# Nanobody changes against the ferric uptake regulation protein

The starting design is a nanobody (VHH) modelled against a largely helical patch of the bacterial ferric uptake regulation protein.

Target: MDRLAIMLDKLKARQCRITPQRMAILKELASSTAHPTVETVYEKVKANFPTTSRATVYKTINLLKELNEILELGFADSGNRYDGNKPYPHPHLICTQCKKIIDPDLQSLTDMTRELTEETGFKIINHRLDFFGICPECQRAI

Starting design: QVQLVESGGGLVQAGGSLRLSCAASGSIISSYWTGWYRQAPGKQRELVAAIDGEGDLIYADSVKGRFTLSRDNAKNTVYLQMNSLKPEDTAVYYCNVESSEDYWGQGTQVTVSS

The two are predicted to dock like this:
């Protein structure tokens, strides 16, 4: 359940060094629910750890991708976004105007998955479910 | 102070090629993160390709196999060879060098017509 602890355990098992700046990057990726870009992570970490490089951020994200401990979200009109807090398939709700991403609590997804398993016998291991709309804040800015 | 000068942008038909150059005013490119970002109107600036001080290359997924980053340390210049260009590659392309400070060029326009 502790996302940072899981990331650290897997990186140490790969004999990867955990420098102070890599630790700060992992903490940000583990805790953030804002689906940051690499540049957002870099800027936030560099503010407290000036020796942080873009190379370290990209390399850390690539390691987490190899370990399946980060979800990479690609959208047609923006660069990649990352989710280390929930690194498994889950629904996303995207505002088409401000590009905000939220993780909806979609209770019916469990029912849909169970129904499909019962009907087909498939063991479901992955899904992709994105919803695109206009957030309440953008609706008010008509 | 380090200055970065991009060149090689322009108008090209889809399927065509362009080569971007970024010349630095010092021997900074060989030791540091150096690369290209791009920004289309209404979009966020995104990484296209970069090379770090150890020589490791990173490409955006949208350009892998089509774009090639190379570095000429003697000329303190980094190049982006862009092949099989698509209209969605249309953007202002910026050179970036990250050392102790973060340097950006003024940008060069690339326009790909259908």
């Amino acid at each position: 359940m502790d996302r940072l602890a899981i990331m650290l355990d897997k990186l140490k098992a790969r004999q990867c060094r955990i420098t102070p700046q890599r630790m700060a990057i992992l903490k940000e990726l583990a805790s953030s629910t804002a689906h940051p870009t690499v540049e957002t992570v870099y800027e936030k970490v560099k503010a407290n750890f000036p020796t942080t490089s873009r190379a370290t951020v990209y390399k850390t994200i690539n390691l987490l991708k190899e370990l399946n401990e980060i979800l990479e979200l690609g959208f047609a009109d923006s660069g990649n976004r990352y989710d280390g807090n929930k690194p498994y398939p889950h629904p996303h709700l995207i505002c088409t105007q401000c590009k905000k991403i939220i993780d909806p609590d979609l209770q019916s997804l469990t029912d849909m998955t169970r129904e499909l398993t019962e009907e087909t016998g498939f063991k479901i291991i992955n899904h992709r479910l994105d919803f695109f709309g206009i957030c309440p804040e953008c609706q008010r800015a008509i | 102070q380090v200055q970065l000068v991009e060149s090689g942008g322009g108008l090209v038909q889809a399927g065509g090629s362009l080569r971007l150059s970024c010349a630095a005013s010092g021997s900074i490119i060989s030791s540091y993160w150096t690369g290209w970002y791009r920004q289309a109107p209404g979009k966020q600036r995104e990484l296209v390709a970069a090379i770090d001080g150890e020589g490791d290359l990173i490409y955006a997924d949208s350009v892998k196999g089509r774009f090639t980053l190379s570095r000429d340390n003697a000329k303190n210049t980094v190049y982006l060879q862009m092949n099989s260009l698509k209209p969605e590659d249309t953007a202002v392309y910026y050179c970036n060098v990250e050392s102790s400070e973060d340097y950006w060029g003024q940008g060069t326009q690339v326009t790909v017509s259908s």

Numbering runs sequentially along each chain, not by an antibody scheme. Binder Y37, E98 and D102 gather around target R54, while binder W33, L47 and I58 lie against target Y58. In CDR2, binder D52, E54 and D56 form salt bridges with target K59.

All structures and outcomes here are computed, not measured. Each mutant is made from, and compared with, the baseline, meaning the best design so far.

## D102→S

Binder D102, in CDR3, forms a salt bridge with target R54. With serine here, predicted binding is greatly reduced. The mutant has no reliable placement, probably because a neutral hydroxyl cannot replace the charge pair.

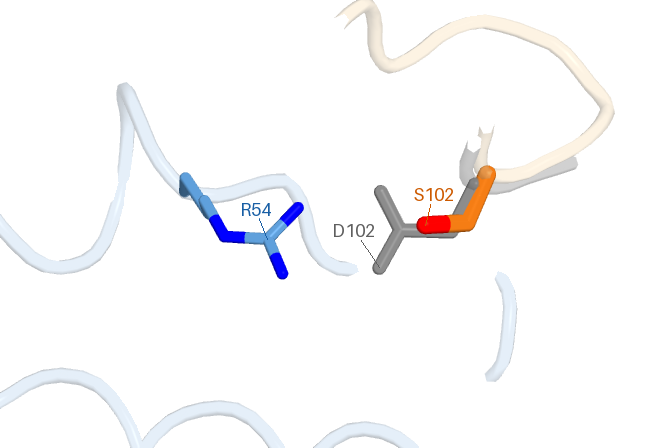
D102→S laid onto the baseline pose beside target R54, with the old side chain gray, the new one orange and target residues blue. Here and below, any dashes link polar atoms that lie close in one sampled model; the discussion ignores those that don't recur across predictions.

## G53→S

Binder G53, in CDR2, has no lasting contact with the target. Serine is predicted to be very harmful, leaving the pose uncertain. Contacts do not explain this, though the loop may need glycine's backbone freedom.

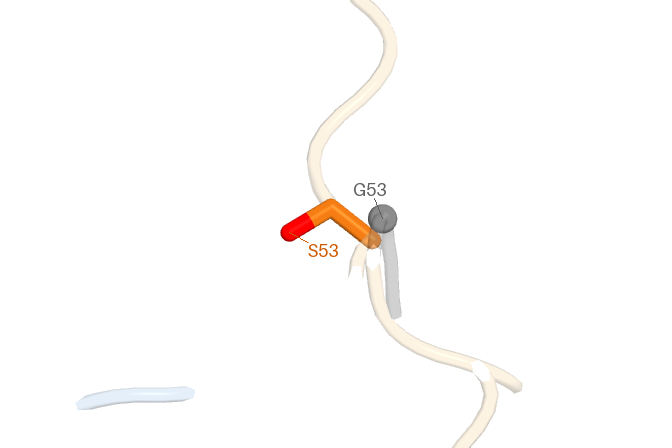
G53→S, with no target residue close enough to draw.

## I58→T

Binder I58, in CDR2, rests against target Y58. Predicted binding drops sharply with threonine, and no convincing pose emerges. A smaller, more polar side chain likely covers the aromatic ring poorly.

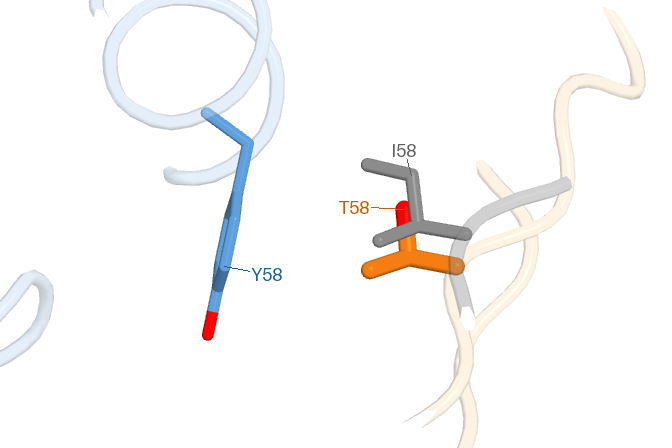
Binder I58→T beside target Y58.

## D102→P

Proline replaces the binder aspartate that pairs with target R54. The change is predicted to be severely harmful, and the complex cannot be placed with confidence. Like serine, proline lacks the charge, and it may also strain the loop.

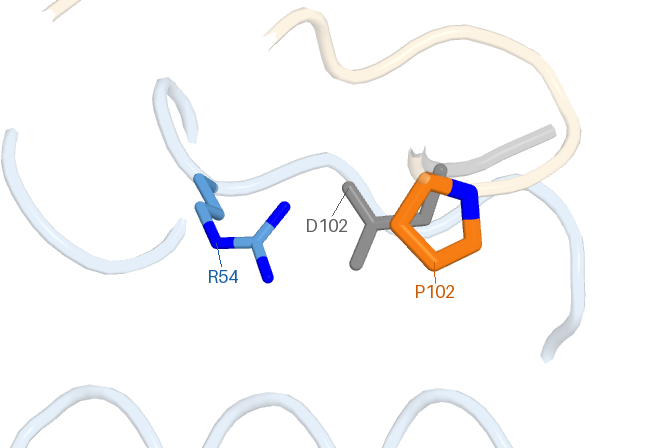
D102→P laid onto the baseline pose, with target R54.

## I58→Y + D102→Y

Tyrosines replace binder I58, which touches target Y58, and binder D102, the partner of target R54. Predicted binding is much reduced, with no dependable pose. Losing the acid could suffice, so the tyrosine at binder position 58 cannot be judged separately.

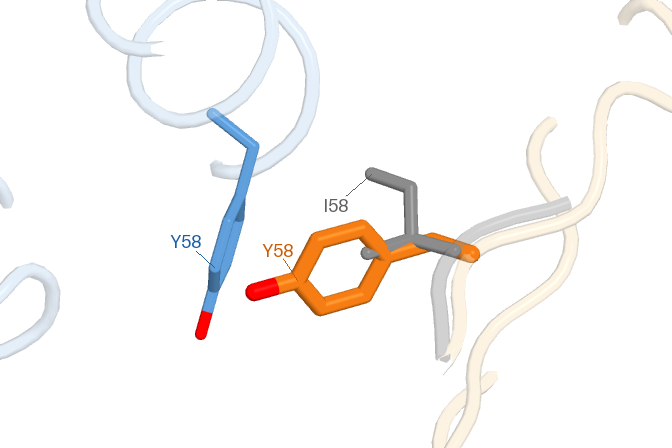
Binder I58→Y laid onto the baseline pose, with target Y58.

## L57→M + S100→E

Neither binder L57 in CDR2 nor S100 in CDR3 contacts the target consistently. Predicted binding is improved, and this mutant becomes the baseline. Binder M57 only grazes target K59, and E100 finds no regular partner. Extra negative charge may suit this basic patch, but the contacts give no clear explanation and neither change can be credited alone.

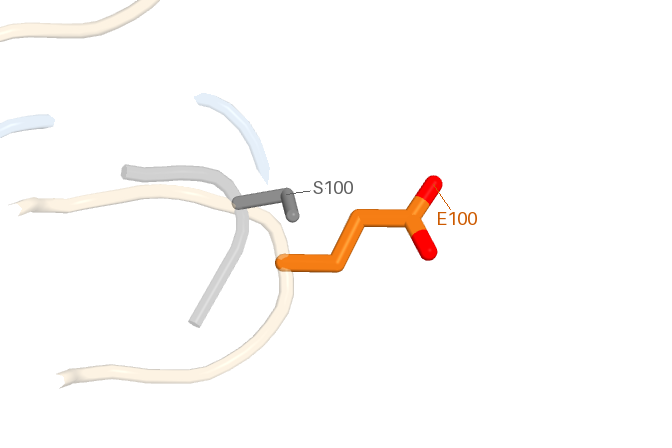
S100→E, with no target residue near enough to show.

## N96→D

Binder N96, in CDR3, brushes target R54. Aspartate is predicted to be strongly harmful, and the pose becomes unreliable. An acid near arginine looks attractive, but this one may be partly buried or crowd the acids already there.

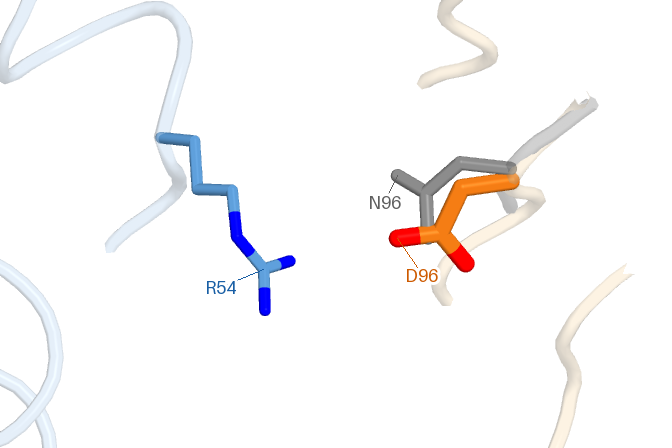
N96→D laid onto the baseline pose, with target R54.

## I58→L

In the baseline, binder I58 lies against target Y58 and K59. Leucine leaves predicted binding essentially unchanged, so isoleucine stays. The leucine contacts target A55 and K59, suggesting that a similarly sized hydrophobic residue can trade one contact for another.

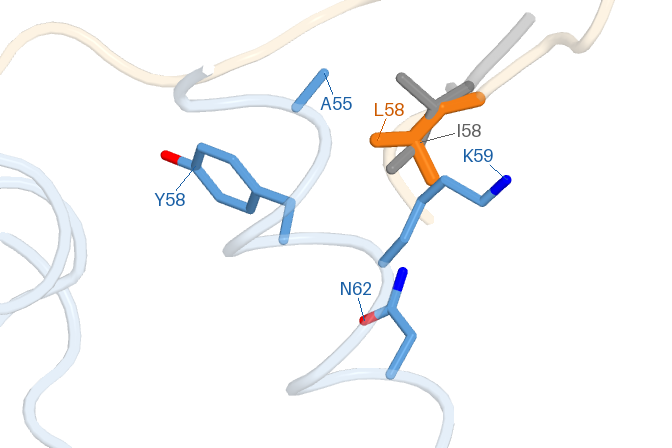
Binder I58→L among target A55, Y58, K59 and N62.

## D102→E

The binder acid paired with target R54 grows by a methylene group. This is predicted to be helpful and is carried forward. E102 keeps the salt bridge, binder E100 gains a backbone hydrogen bond with target K46, and binder E98 loses its hydrogen bond to target Y42. The longer reach may let CDR3 settle better while preserving the charge pair.

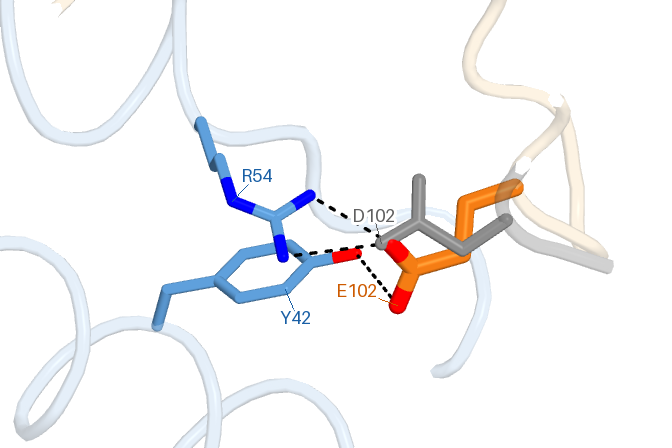
D102→E with target Y42 and R54.

## A50→V + S99→W

Binder A50 in CDR2 lightly touches target A55, and binder S99 in CDR3 skims target K46 and P50. Enlarging both greatly reduces predicted binding. No trustworthy pose remains, perhaps because one or both sites lack room.

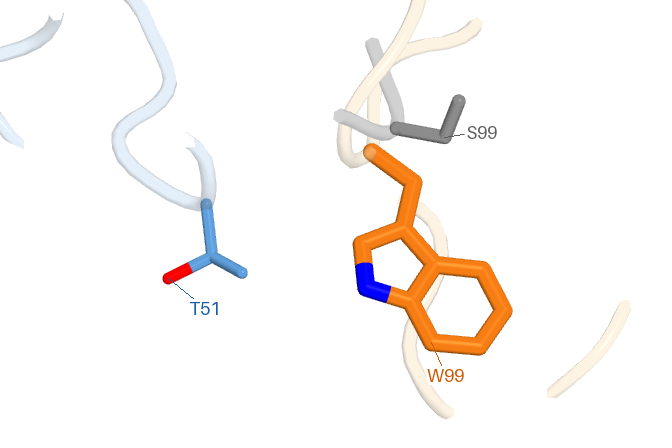
S99→W with target T51.

## W33→T + E102→M

Binder W33, in CDR1, covers target S53, A55 and K59, while binder E102 pairs with target R54. Together the changes are predicted to be very harmful, and the placement is unresolved. The mutant gives up both a broad ring and a charge, and either loss could be responsible.

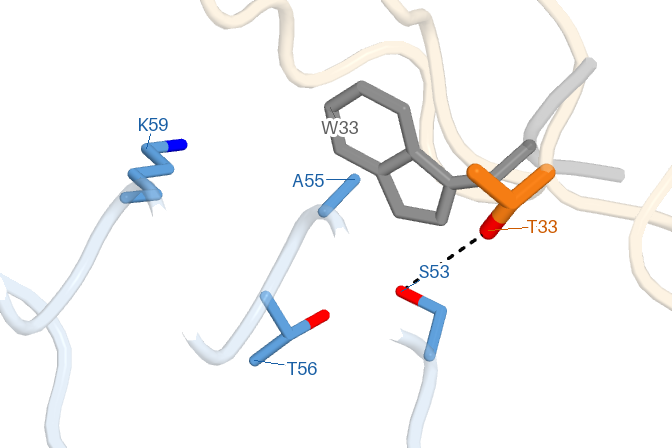
W33→T with target S53, A55, T56 and K59.

## E98→D

Binder E98, in CDR3, sits against target Y42, S53 and R54, forming a salt bridge with R54 and a hydrogen bond to its backbone. The shorter acid improves predicted binding and joins the baseline.

D98 keeps both bonds and the contacts with target Y42 and S53. Binder framework W104 now meets target R54, although binder R45 also comes near that like charge and the bond from binder E100 to target K46 is lost. Shortening the side chain plausibly lets the binder close in around the arginine.

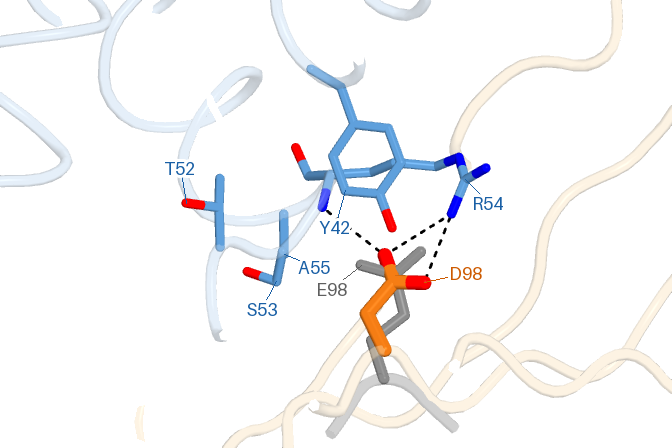
E98→D with target Y42, T52, S53, R54 and A55.

## E100→K + E102→Y

Binder E100 now touches target T51, and binder E102 pairs with target R54 while lying near the like charge of target E39. Predicted binding falls steeply, and the mutant finds no settled pose. Removing the salt bridge and adding a positive charge beside a basic patch could each contribute.

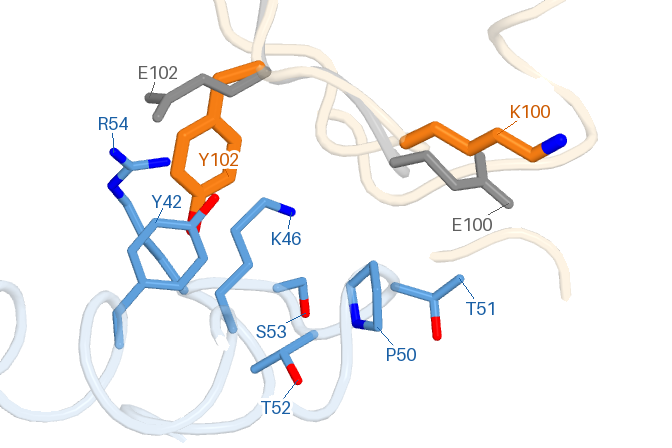
E100→K + E102→Y laid onto the baseline pose, with target Y42, K46, P50, T51, T52, S53 and R54.

## S99→I

Binder S99 has a backbone hydrogen bond with target K46. Isoleucine is predicted to be highly harmful and yields no credible placement. Its branched bulk may distort the loop, which would also fit the earlier mutant carrying tryptophan here.

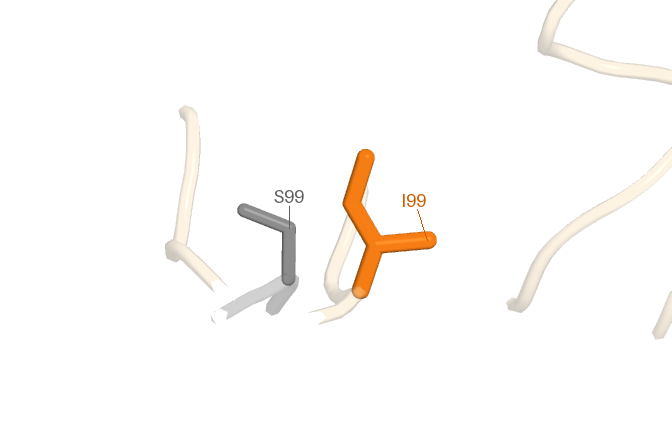
S99→I, with no target residue within drawing range.

## D56→Y

Binder D56, in CDR2, forms a salt bridge with target K59. Tyrosine leaves predicted binding much reduced. The ring lies against K59, but the charge pair is gone and the interface rearranges.

Binder W33 and E102 gain hydrogen bonds to target T56 and Y42, respectively, and binder I58 moves from target Y58 to A55. Binder D98 stops packing against target Y42, as does binder W104 against target R54. The new contacts apparently cannot make up for these losses.

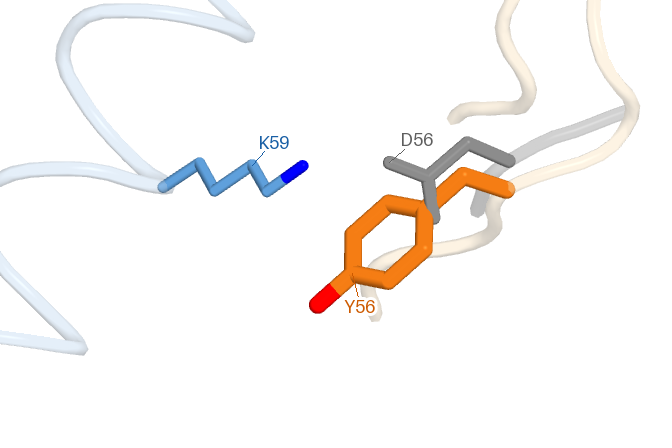
D56→Y beside target K59.

## D98→N + S99→I

Binder D98 bonds with target R54 and touches target Y42 and S53, while binder S99 links to target K46 through a backbone hydrogen bond. The pair is predicted to be very harmful, with the pose left in doubt. Asparagine gives up the charge, but S99→I alone already causes a large drop, so the cost of D98→N is unknown.

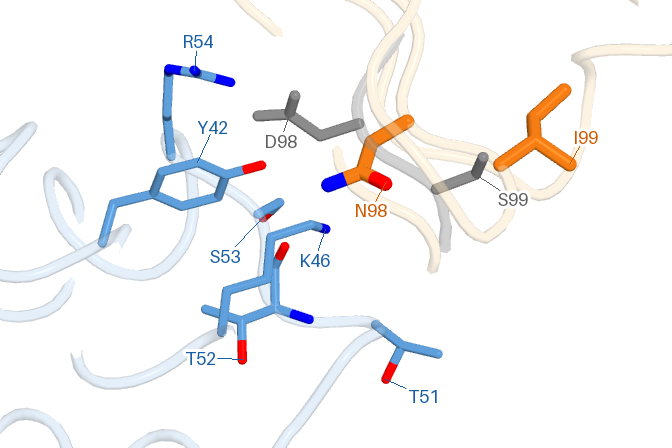
D98→N + S99→I laid onto the baseline pose, with target Y42, K46, T51, T52, S53 and R54.

## W33→L

Binder W33 spreads across target S53, A55 and K59. Leucine reduces predicted binding by a wide margin. The pose shifts and L33 meets target I18 instead. Binder L47 loses a backbone hydrogen bond with target Y58, binder D98 leaves target Y42, and binder R45 moves away from target R54. The broad indole ring seems to hold the binder in position in a way smaller residues cannot.

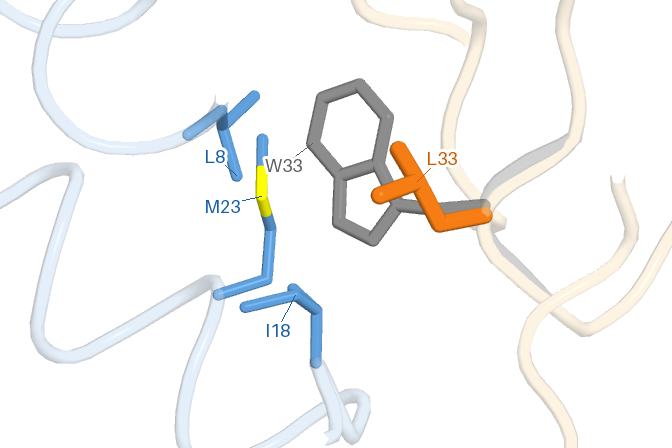
W33→L with the baseline binder laid onto the new pose, showing target L8, I18 and M23.

## The resulting design

The overall best design carries L57→M + E98→D + S100→E + D102→E. Its predicted binding is greatly improved over the start, though the modelled interface is only moderately confident.

Final design: QVQLVESGGGLVQAGGSLRLSCAASGSIISSYWTGWYRQAPGKQRELVAAIDGEGDMIYADSVKGRFTLSRDNAKNTVYLQMNSLKPEDTAVYYCNVDSEEEYWGQGTQVTVSS

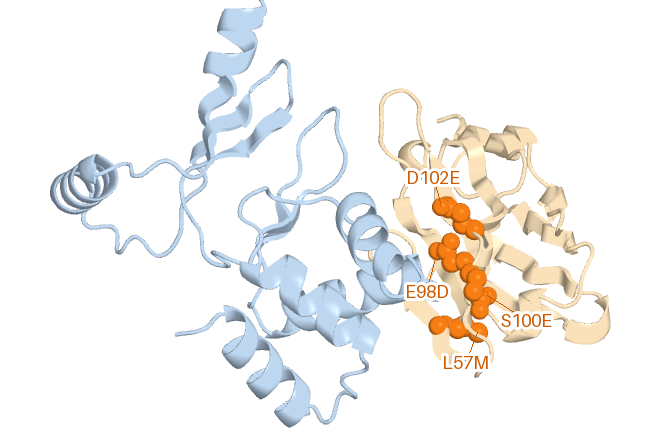
The final complex, with the target pale blue, the binder pale orange and side chains that differ from the start as orange spheres.

## What this target favors

The predictions favor acids placed precisely against the target's basic residues. Target R54 does best with aspartate at binder position 98 and glutamate at 102, with binder Y37 and W104 packed alongside. Target K59 favors aspartate over tyrosine at binder position 56.

The neighbouring surface favors tryptophan at binder position 33, over target S53, A55 and K59, and isoleucine or leucine at 58. Binder L47 also contacts target Y58, and binder D61 pairs with target K65, though neither was varied. Binder M57 and E100 are supported only as a pair.

The predictions argue against removing the acid at binder position 102, shrinking W33, putting threonine at 58 or enlarging S99. Even small changes can be costly in these models: binder G53 is best kept, and an extra acid at 96 is disfavored despite lying near target R54.